The target is a relaxase/mobilization nuclease domain protein from Holdemanella, possibly a single domain of it.

Target sequence: MDDLLDKHMNGLLDQRKYLYSRSYKEKDLIAKAKLFKEAKALTPDIKVLRSQIKSLDYIRKRSSKYREYNKQLEQKRNLDKQRA

Starting nanobody, numbered sequentially along the chain: QVQLVESGGGSVQAGGSLRLSCAASGQTFDINAFGWFRQAPGKEREGVAALLKVIGKTYYADSVKGRFTVSLDNAKNTVYLQMNSLKPEDTALYYCAAGDDLPDEPFDLEGYDYWGQGTQVTVSA

Structure prediction before any mutation:
């Protein structure tokens, strides 16, 4: 899931960079404006993907901490049983 | 959202140097352009230097070419304006600006989405 989002975002980033680079080299003002507009249109999609990736990373970190906490609780219970 | 905080302004004699800093915080991954602008009393805000991050190009106003240098430290999310050979005409309130996208023209004020509060530079004769 995360790999697919990262690949999609990187694809959009590369495409936007390409379109902006072409736009700045373009001498025909109509073609230049069209390329610039196409590049700008990718920014909202990139922002959404970046937000989704951040949200998933946050969830994974919390899951990691939860698993660590439960592991510590299990170890404590096992030690208490051995002493009882 | 992005917040910009300028620093490094002050008073200097003509011929001197200053380095302005602009610290960006927030969603800085989405910044595609940085600009430095200035406004002297009674004058319109004008472009000084621009750094178009996504394409790796810098632009300068003719009045500052060869004297001013814009640079970016990505690790610190900080943009700098090195100002050398300062003249009394450089006296102004200097603003840092940043955009989610590239401006249509490097010094198009409306192409920049975020603005700092400004730092004063005063150059005495």
């Amino acid at each position: 899931m995360d790999d697919l989002l990262d690949k999609h975002m990187n694809g959009l980033l590369d495409q936007r960079k390409y379109l902006y680079s072409r736009s700045y080299k373009e001498k025909d003002l109509i073609a230049k404006a069209k390329l610039f507009k196409e590049a700008k249109a990718l920014t909202p999609d990139i922002k959404v993907l970046r937000s989704q990736i951040k949200s998933l990373d946050y969830i994974r970190k919390r899951s990691s901490k939860y698993r660590e906490y439960n592991k510590q609780l299990e170890q404590k219970r096992n030690l208490d049983k051995q002493r009882a | 959202q992005v917040q910009l905080v300028e620093s490094g302004g002050g008073s200097v004699q003509a011929g001197g140097s200053l380095r302005l800093s602009c610290a960006a915080s927030g969603q800085t991954f989405d910044i595609n352009a940085f600009g430095w602008f200035r406004q002297a009393p009674g004058k319109e805000r004008e472009g000084v230097a621009a750094l178009l991050k996504v394409i790796g190009k810098t632009y300068y106003a003719d009045s500052v070419k060869g004297r001013f240098t814009v640079s970016l430290d990505n690790a610190k999310n900080t943009v700098y304006l090195q100002m050398n050979s300062l003249k009394p005409e450089d006296t102004a309130l200097y603003y840092c600006a940043a955009g989610d996208d590239l401006p249509d023209e490097p010094f198009d004020l409306e192409g920049y989405d975020y603005w700092g509060q400004g730092t004063q530079v005063t150059v005495s004769a």

All structures and binding outcomes here come from prediction, and none has been measured.

The first mutant, L52M/L102R, alters CDR2 and CDR3 of the starting nanobody, which has no reliable placement on the target. Given these replacements, the model expects diminished binding. The mutant also lacks a dependable pose, so no contacts explain the decline.

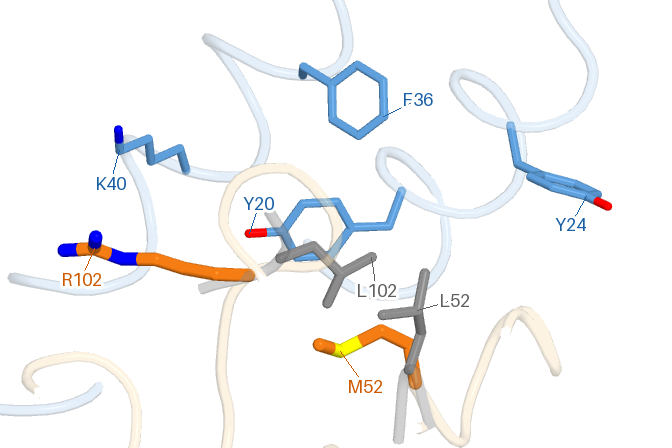
L52M/L102R near target Y20, Y24 and F36, with old side chains gray, new ones orange and target residues blue. Each close-up shows one of several predicted models, with close polar atoms joined by dashes; the text counts only contacts that most of the models share.

D104Y replaces a CDR3 aspartate in the same unplaced parent. The mutant is likely a far better binder. A defined pose appears, with Y104 against target K32, A33 and F36. This largely nonpolar patch probably suits a broad ring better than a short, charged side chain. The mutant becomes the parent.

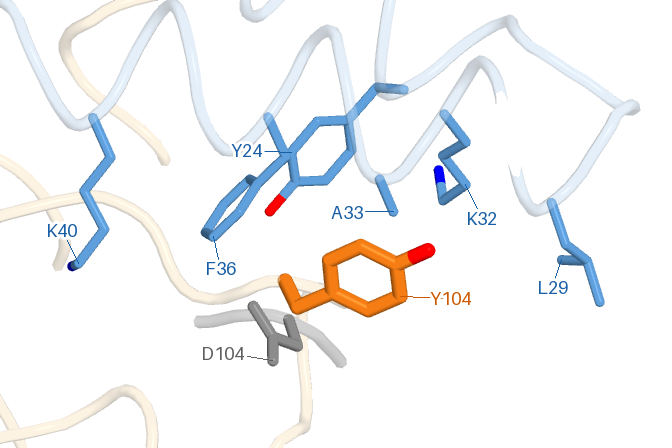
D104Y with target K32, A33 and F36.

F29D/G56D changes a CDR1 phenylalanine lying against target R50 and K54, and a CDR2 glycine with no consistent contact. The predicted affinity exceeds that of the parent. Binder D29 forms a salt bridge with target K54, while D56 stays unengaged. Charge pairing is a plausible cause, although neither replacement is tested alone. Both are carried forward.

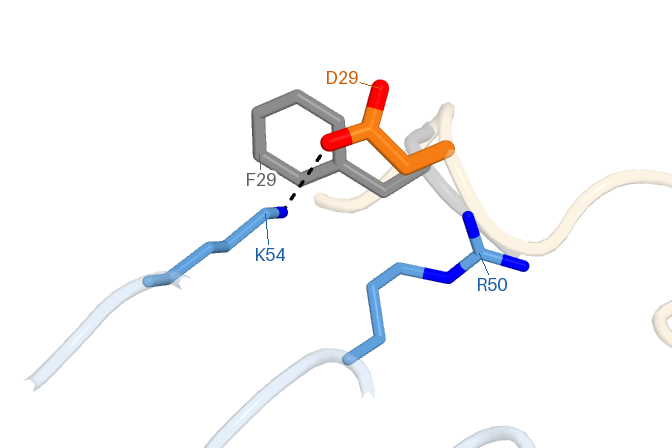
F29D with target R50 and K54.

In Y59S/L102R, the original CDR2 tyrosine rests on target Y24 and the CDR3 leucine on target Y20. The pair weakens predicted binding. S59 only grazes Y24, while R102 touches Y20 and F36. Binder K57 reaches target Y24 and binder D29 reaches target R50, but the P103 backbone hydrogen bond to Y24, the E105 salt bridge to target K32 and the V54 contact with target K17 disappear. A disturbed fit around Y24 may be responsible.

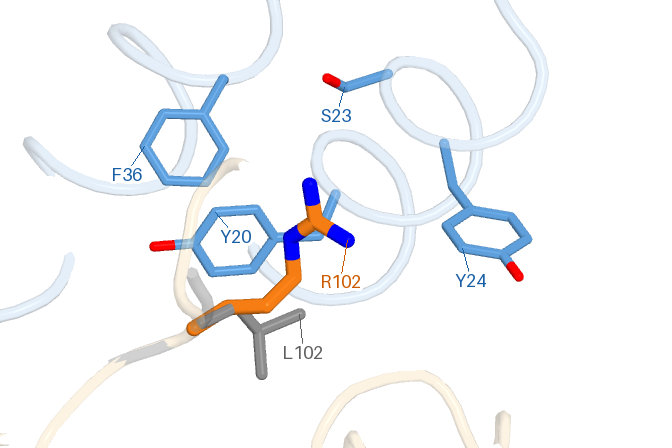
L102R with target Y20, Y24 and F36.

L52I/Y104L alters the leucine touching target Y24 and the tyrosine covering target K32, A33 and F36. In the model, this mutant binds far more loosely and has no trustworthy pose. Both new side chains are hydrophobic, which suggests that shape or size matters, but their effects cannot be separated.

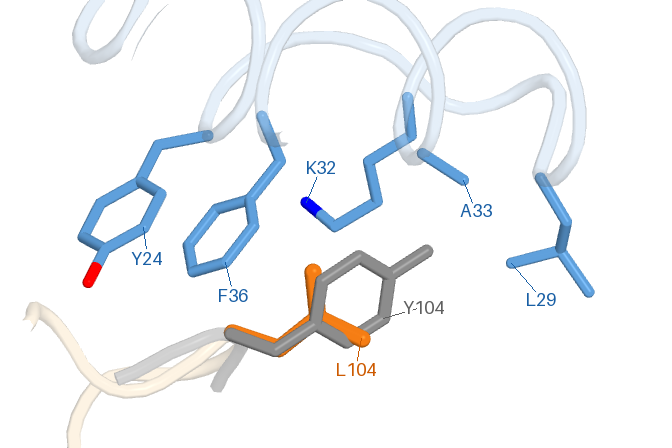
Y104L with target K32, A33 and F36.

E105H replaces the CDR3 glutamate that forms a salt bridge with target K32. The model expects essentially unaltered binding. H105 merely brushes target Y24, so the lost bridge appears dispensable, as solvent-exposed ion pairs often are. The parent is retained.

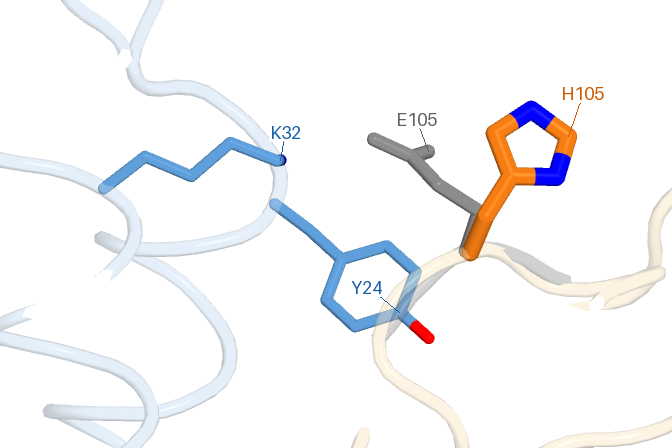
E105H with target Y24 and K32.

L102P/Y104R changes the residue on target Y20 and the one spanning target K32, A33 and F36. The mutant is likely on par with the parent. P102 touches Y20 and Y24, and R104 still reaches A33 and F36. Binder D29 gains target R50, while binder V54, Y59 and E105 lose their contacts. The long arginine side chain may partly substitute for the ring, or the proline may offset a loss. Neither replacement is kept.

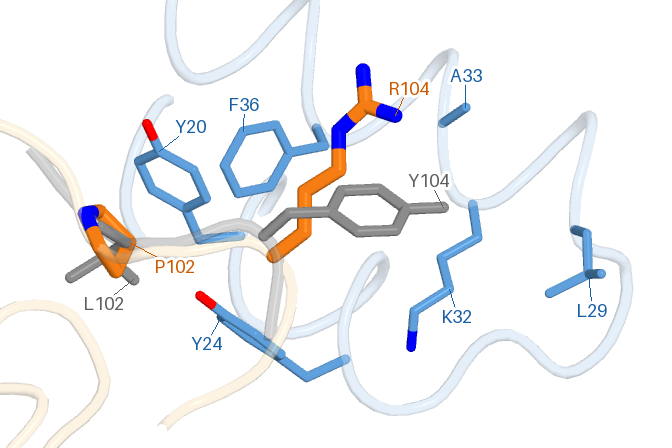
L102P/Y104R with target Y20, Y24, A33 and F36.

V54G/L102K replaces a CDR2 valine lying against target K17 and the leucine on target Y20. The predicted affinity trails far behind the parent's, and the mutant cannot be placed with confidence. Glycine removes packing surface, and lysine adds positive charge facing a basic target. Either could contribute.

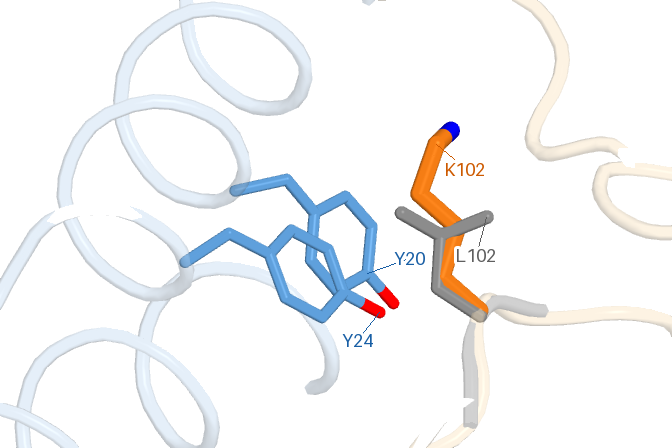
L102K with target Y20 and Y24.

I55D acts alone on a CDR2 isoleucine nestled against target Y20, S21 and Y24. It greatly weakens predicted binding. D55 makes only glancing contact with target K17 and S21, and the E105 salt bridge is lost. New contacts from binder D101 to target R16 and from binder D29 to target R50 do not compensate. The two target tyrosines probably need a nonpolar partner here, despite the positive charge nearby.

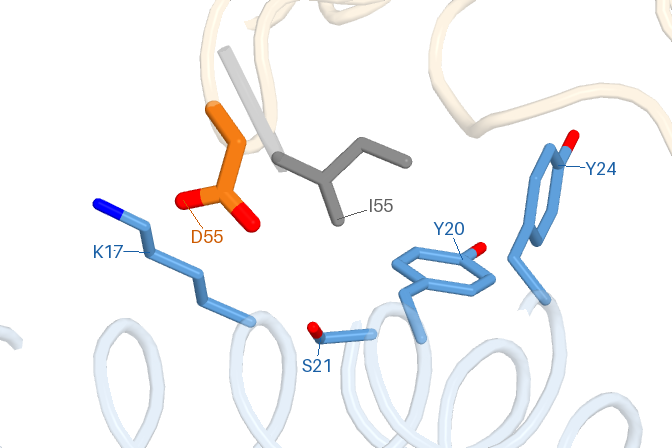
I55D with target K17, Y20, S21 and Y24.

N32D/Y104F changes a CDR1 asparagine hydrogen-bonded to target R16 and the tyrosine on target K32, A33 and F36. The mutant is predicted to bind about as tightly as the parent. Binder D32 and D101 both form salt bridges with R16, and F104 keeps the tyrosine's contacts while adding target L29. The tyrosine hydroxyl thus seems unnecessary, and the added charge pairing brings no evident net gain. The parent stands.

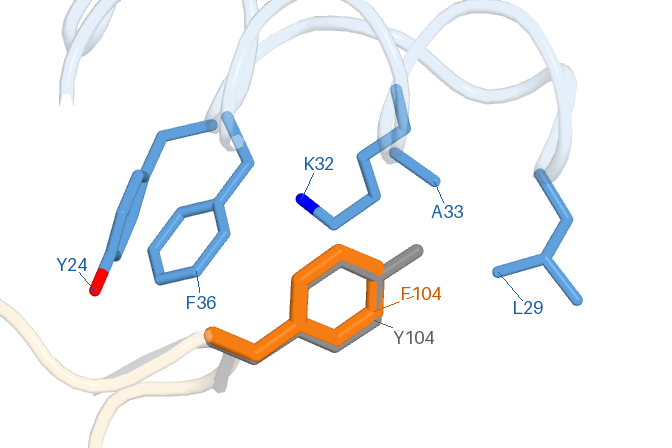
Y104F with target L29, K32, A33 and F36.

D101N/E105L replaces two acidic CDR3 residues: D101 touches and hydrogen-bonds to target Y20 and T43, and E105 pairs with target K32. The model expects improved binding. N101 keeps the hydrogen bonds and lies against target K40 and T43, while L105 only skims Y24 and K32. Binder L102 gains a backbone hydrogen bond to Y20 and contact with Y24, and binder D29 reaches target R50. A less charged loop may settle more closely on the tyrosines, though the credit cannot be divided. This mutant becomes the parent.

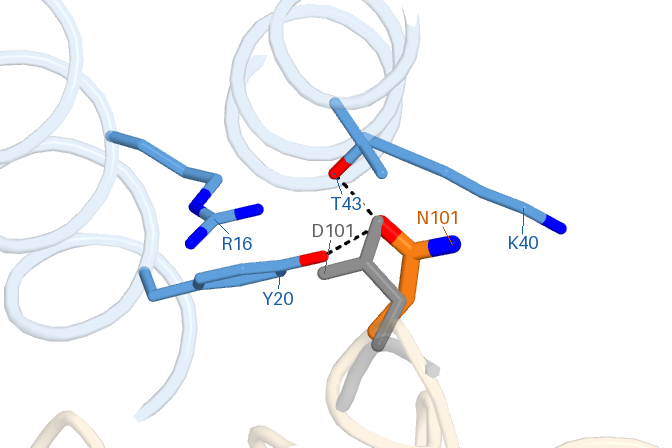
D101N with target Y20, K40 and T43.

L52A/Y104H shrinks both the residue on target Y24 and the ring over target K32, A33 and F36. The mutant is likely a far poorer binder. A52 makes no lasting contact and H104 retains only K32, although binder V54 picks up target Y20. Reduced nonpolar coverage at either site could account for the drop.

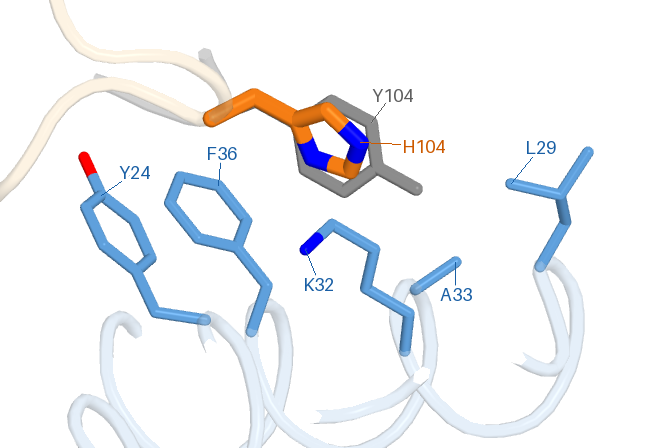
Y104H with target K32, A33 and F36.

Y104D restores the starting aspartate in place of the tyrosine on target K32, A33 and F36. The predicted affinity falls below the parent's. D104 touches only F36 and forms no salt bridge with K32, while binder V54 gains target Y20. This isolated replacement supports the inference that position 104 contributes by covering the patch.

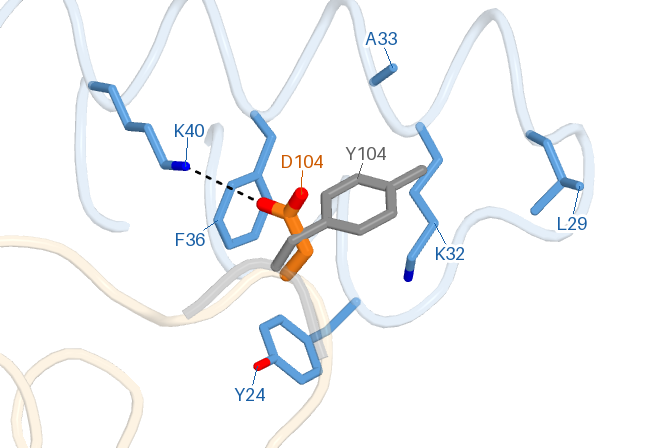
Y104D with target K32, A33 and F36.

N101R/P103V replaces the asparagine bonded to target Y20 and T43, and the proline whose backbone bonds to target Y24. The pair weakens modelled binding. The nanobody adopts a different pose, with R101 lacking a stable partner and V103 against target D14 and Y18. The original pose may depend on a compact polar residue at 101, the rigidity of proline at 103, or both.

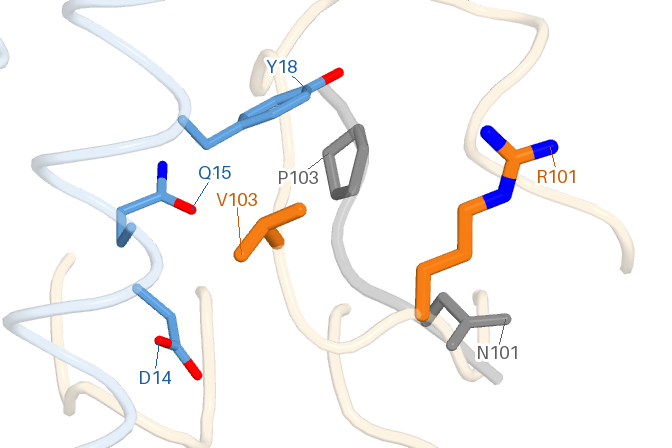
N101R/P103V with target D14, Q15 and Y18, the old binder laid onto the new pose.

L52F/D100W enlarges the leucine on target Y24 and the CDR3 aspartate that lies against target K47 in a salt bridge. The mutant is predicted to bind far more loosely, and no convincing pose emerges. Crowding by either ring and loss of the charge pair are both possible causes.

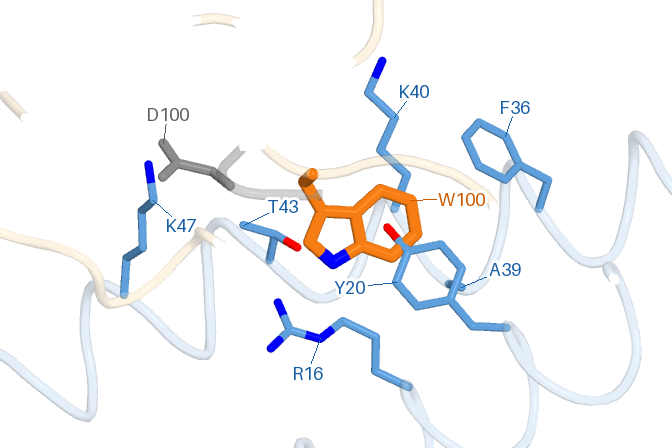
D100W, laid onto the parent's pose, with target F36, T43 and K47.

Y59W/D100G changes the tyrosine on target Y24 and the aspartate paired with target K47. The model expects sharply diminished binding and finds no reliable placement. Glycine cannot crowd the target, so the missing carboxylate is a plausible link with the previous mutant, although the larger W59 or a more flexible loop could also matter.

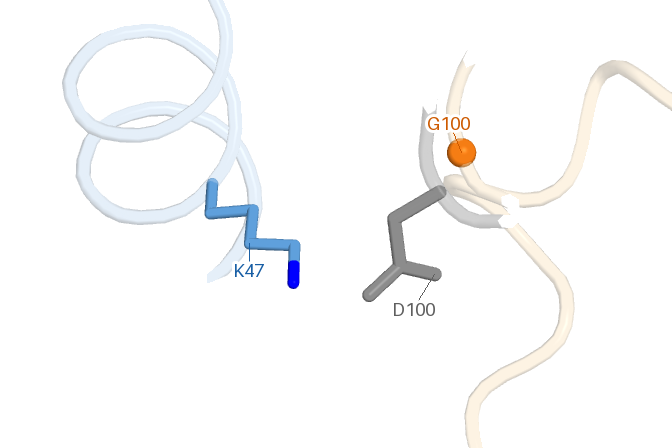
D100G, laid onto the parent's pose, with target K47.

D100W/L102M replaces the partner of target K47 and the leucine that lies against target Y20 and Y24 and bonds to Y20 through its backbone. This is likely a far poorer binder than the parent. W100 scarcely reaches K47, while M102 keeps both tyrosine contacts but not the backbone bond. Binder D56 gains a salt bridge to target K17, but the N32 and N101 hydrogen bonds to target R16 and Y20 are lost, as is the D29 contact with target R50. Losing the K47 pairing may loosen the surrounding interface, though L102M could share responsibility.

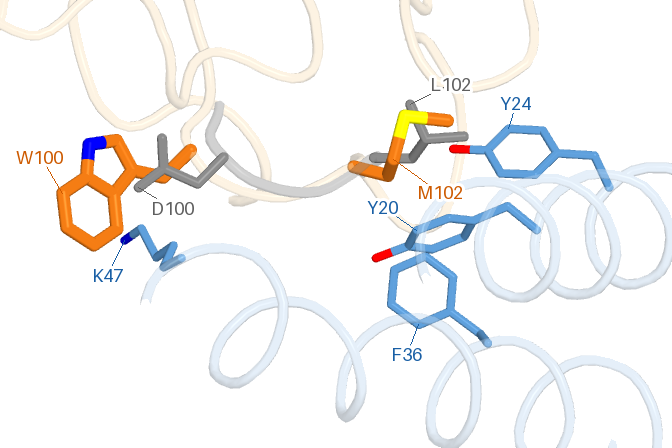
D100W/L102M with target Y20, Y24 and K47.

N101Y/P103R alters the CDR3 residues that hydrogen-bond to target Y20, T43 and Y24. The predicted affinity trails the parent's by a wide margin, and the pose becomes uncertain. As with N101R/P103V, added bulk at 101 or loss of the proline may distort the loop.

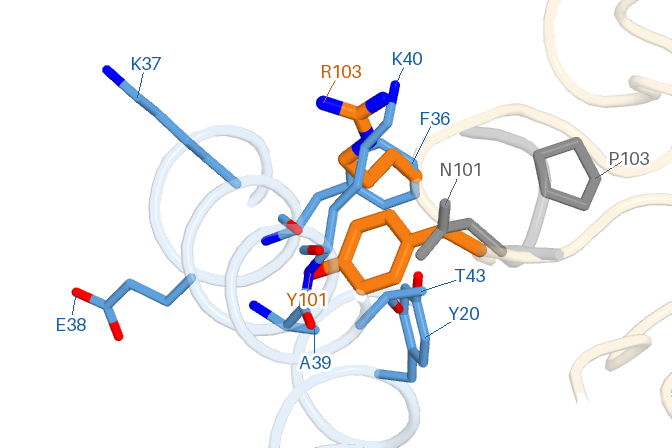
N101Y/P103R, laid onto the parent's pose, with target Y20, F36, K40 and T43.

L52I/L102W changes the leucine on target Y24 and the one contacting both Y20 and Y24. It greatly weakens predicted binding and leaves no credible pose. Tryptophan may be too large for its site, but L52I also appears in an earlier mutant with a steep decline, so branching at 52 is equally suspect.

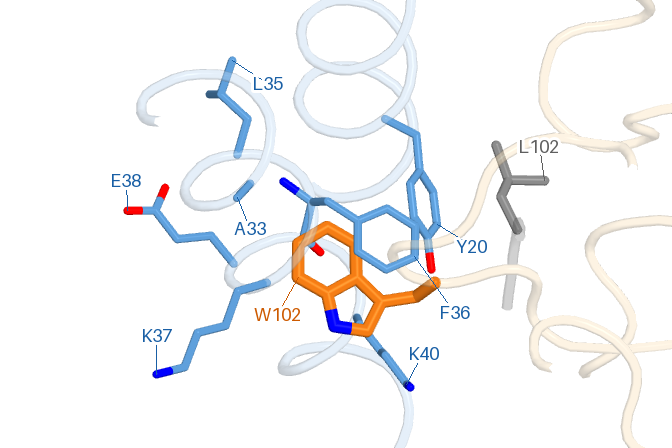
L52I/L102W, laid onto the parent's pose, with target Y20 and F36.

The best design overall carries F29D/G56D/D101N/D104Y/E105L. It is predicted to bind far better than the starting nanobody, with moderate confidence in its interface.

Final sequence: QVQLVESGGGSVQAGGSLRLSCAASGQTDDINAFGWFRQAPGKEREGVAALLKVIDKTYYADSVKGRFTVSLDNAKNTVYLQMNSLKPEDTALYYCAAGDNLPYLPFDLEGYDYWGQGTQVTVSA

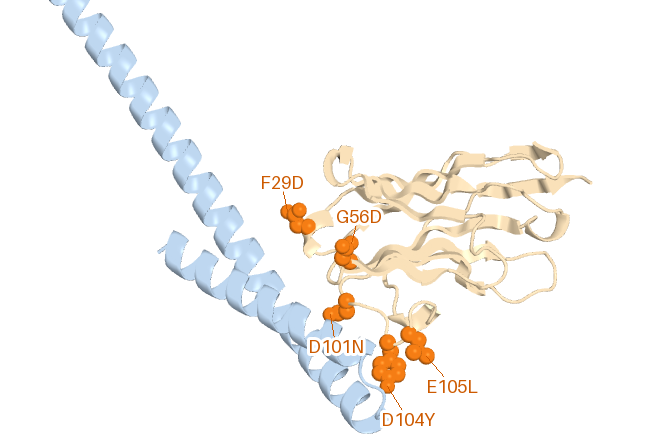
The final complex, with the target pale blue, the binder pale orange and side chains that differ from the start as orange spheres.

On this helical target, the predictions favor nonpolar cover for Y20 and Y24, supplied by binder L52, I55, Y59, L102 and P106, with backbone hydrogen bonds from L102 and P103. The case for I55 is the clearest, because it is tested alone. Every mutant at 52 or 59 is predicted to bind less well, but each has a second replacement. The target's K32, A33 and F36 patch favors a large side chain at binder position 104, preferably tyrosine or phenylalanine, although arginine is tolerated alongside P102.

Around this core, the predictions favor acidic residues that meet the target's basic ones: binder D100 with target K47, binder D30 with target R50 and binder D29 with target K54. Compact polar residues suit binder position 32, facing target R16, and position 101, facing target Y20 and T43. Position 105 needs no charge. The changes to avoid are aspartate at 55 or 104 and, on the less direct evidence of paired replacements, loss of D100 or P103, bulk at 101, and lysine, arginine or tryptophan at 102.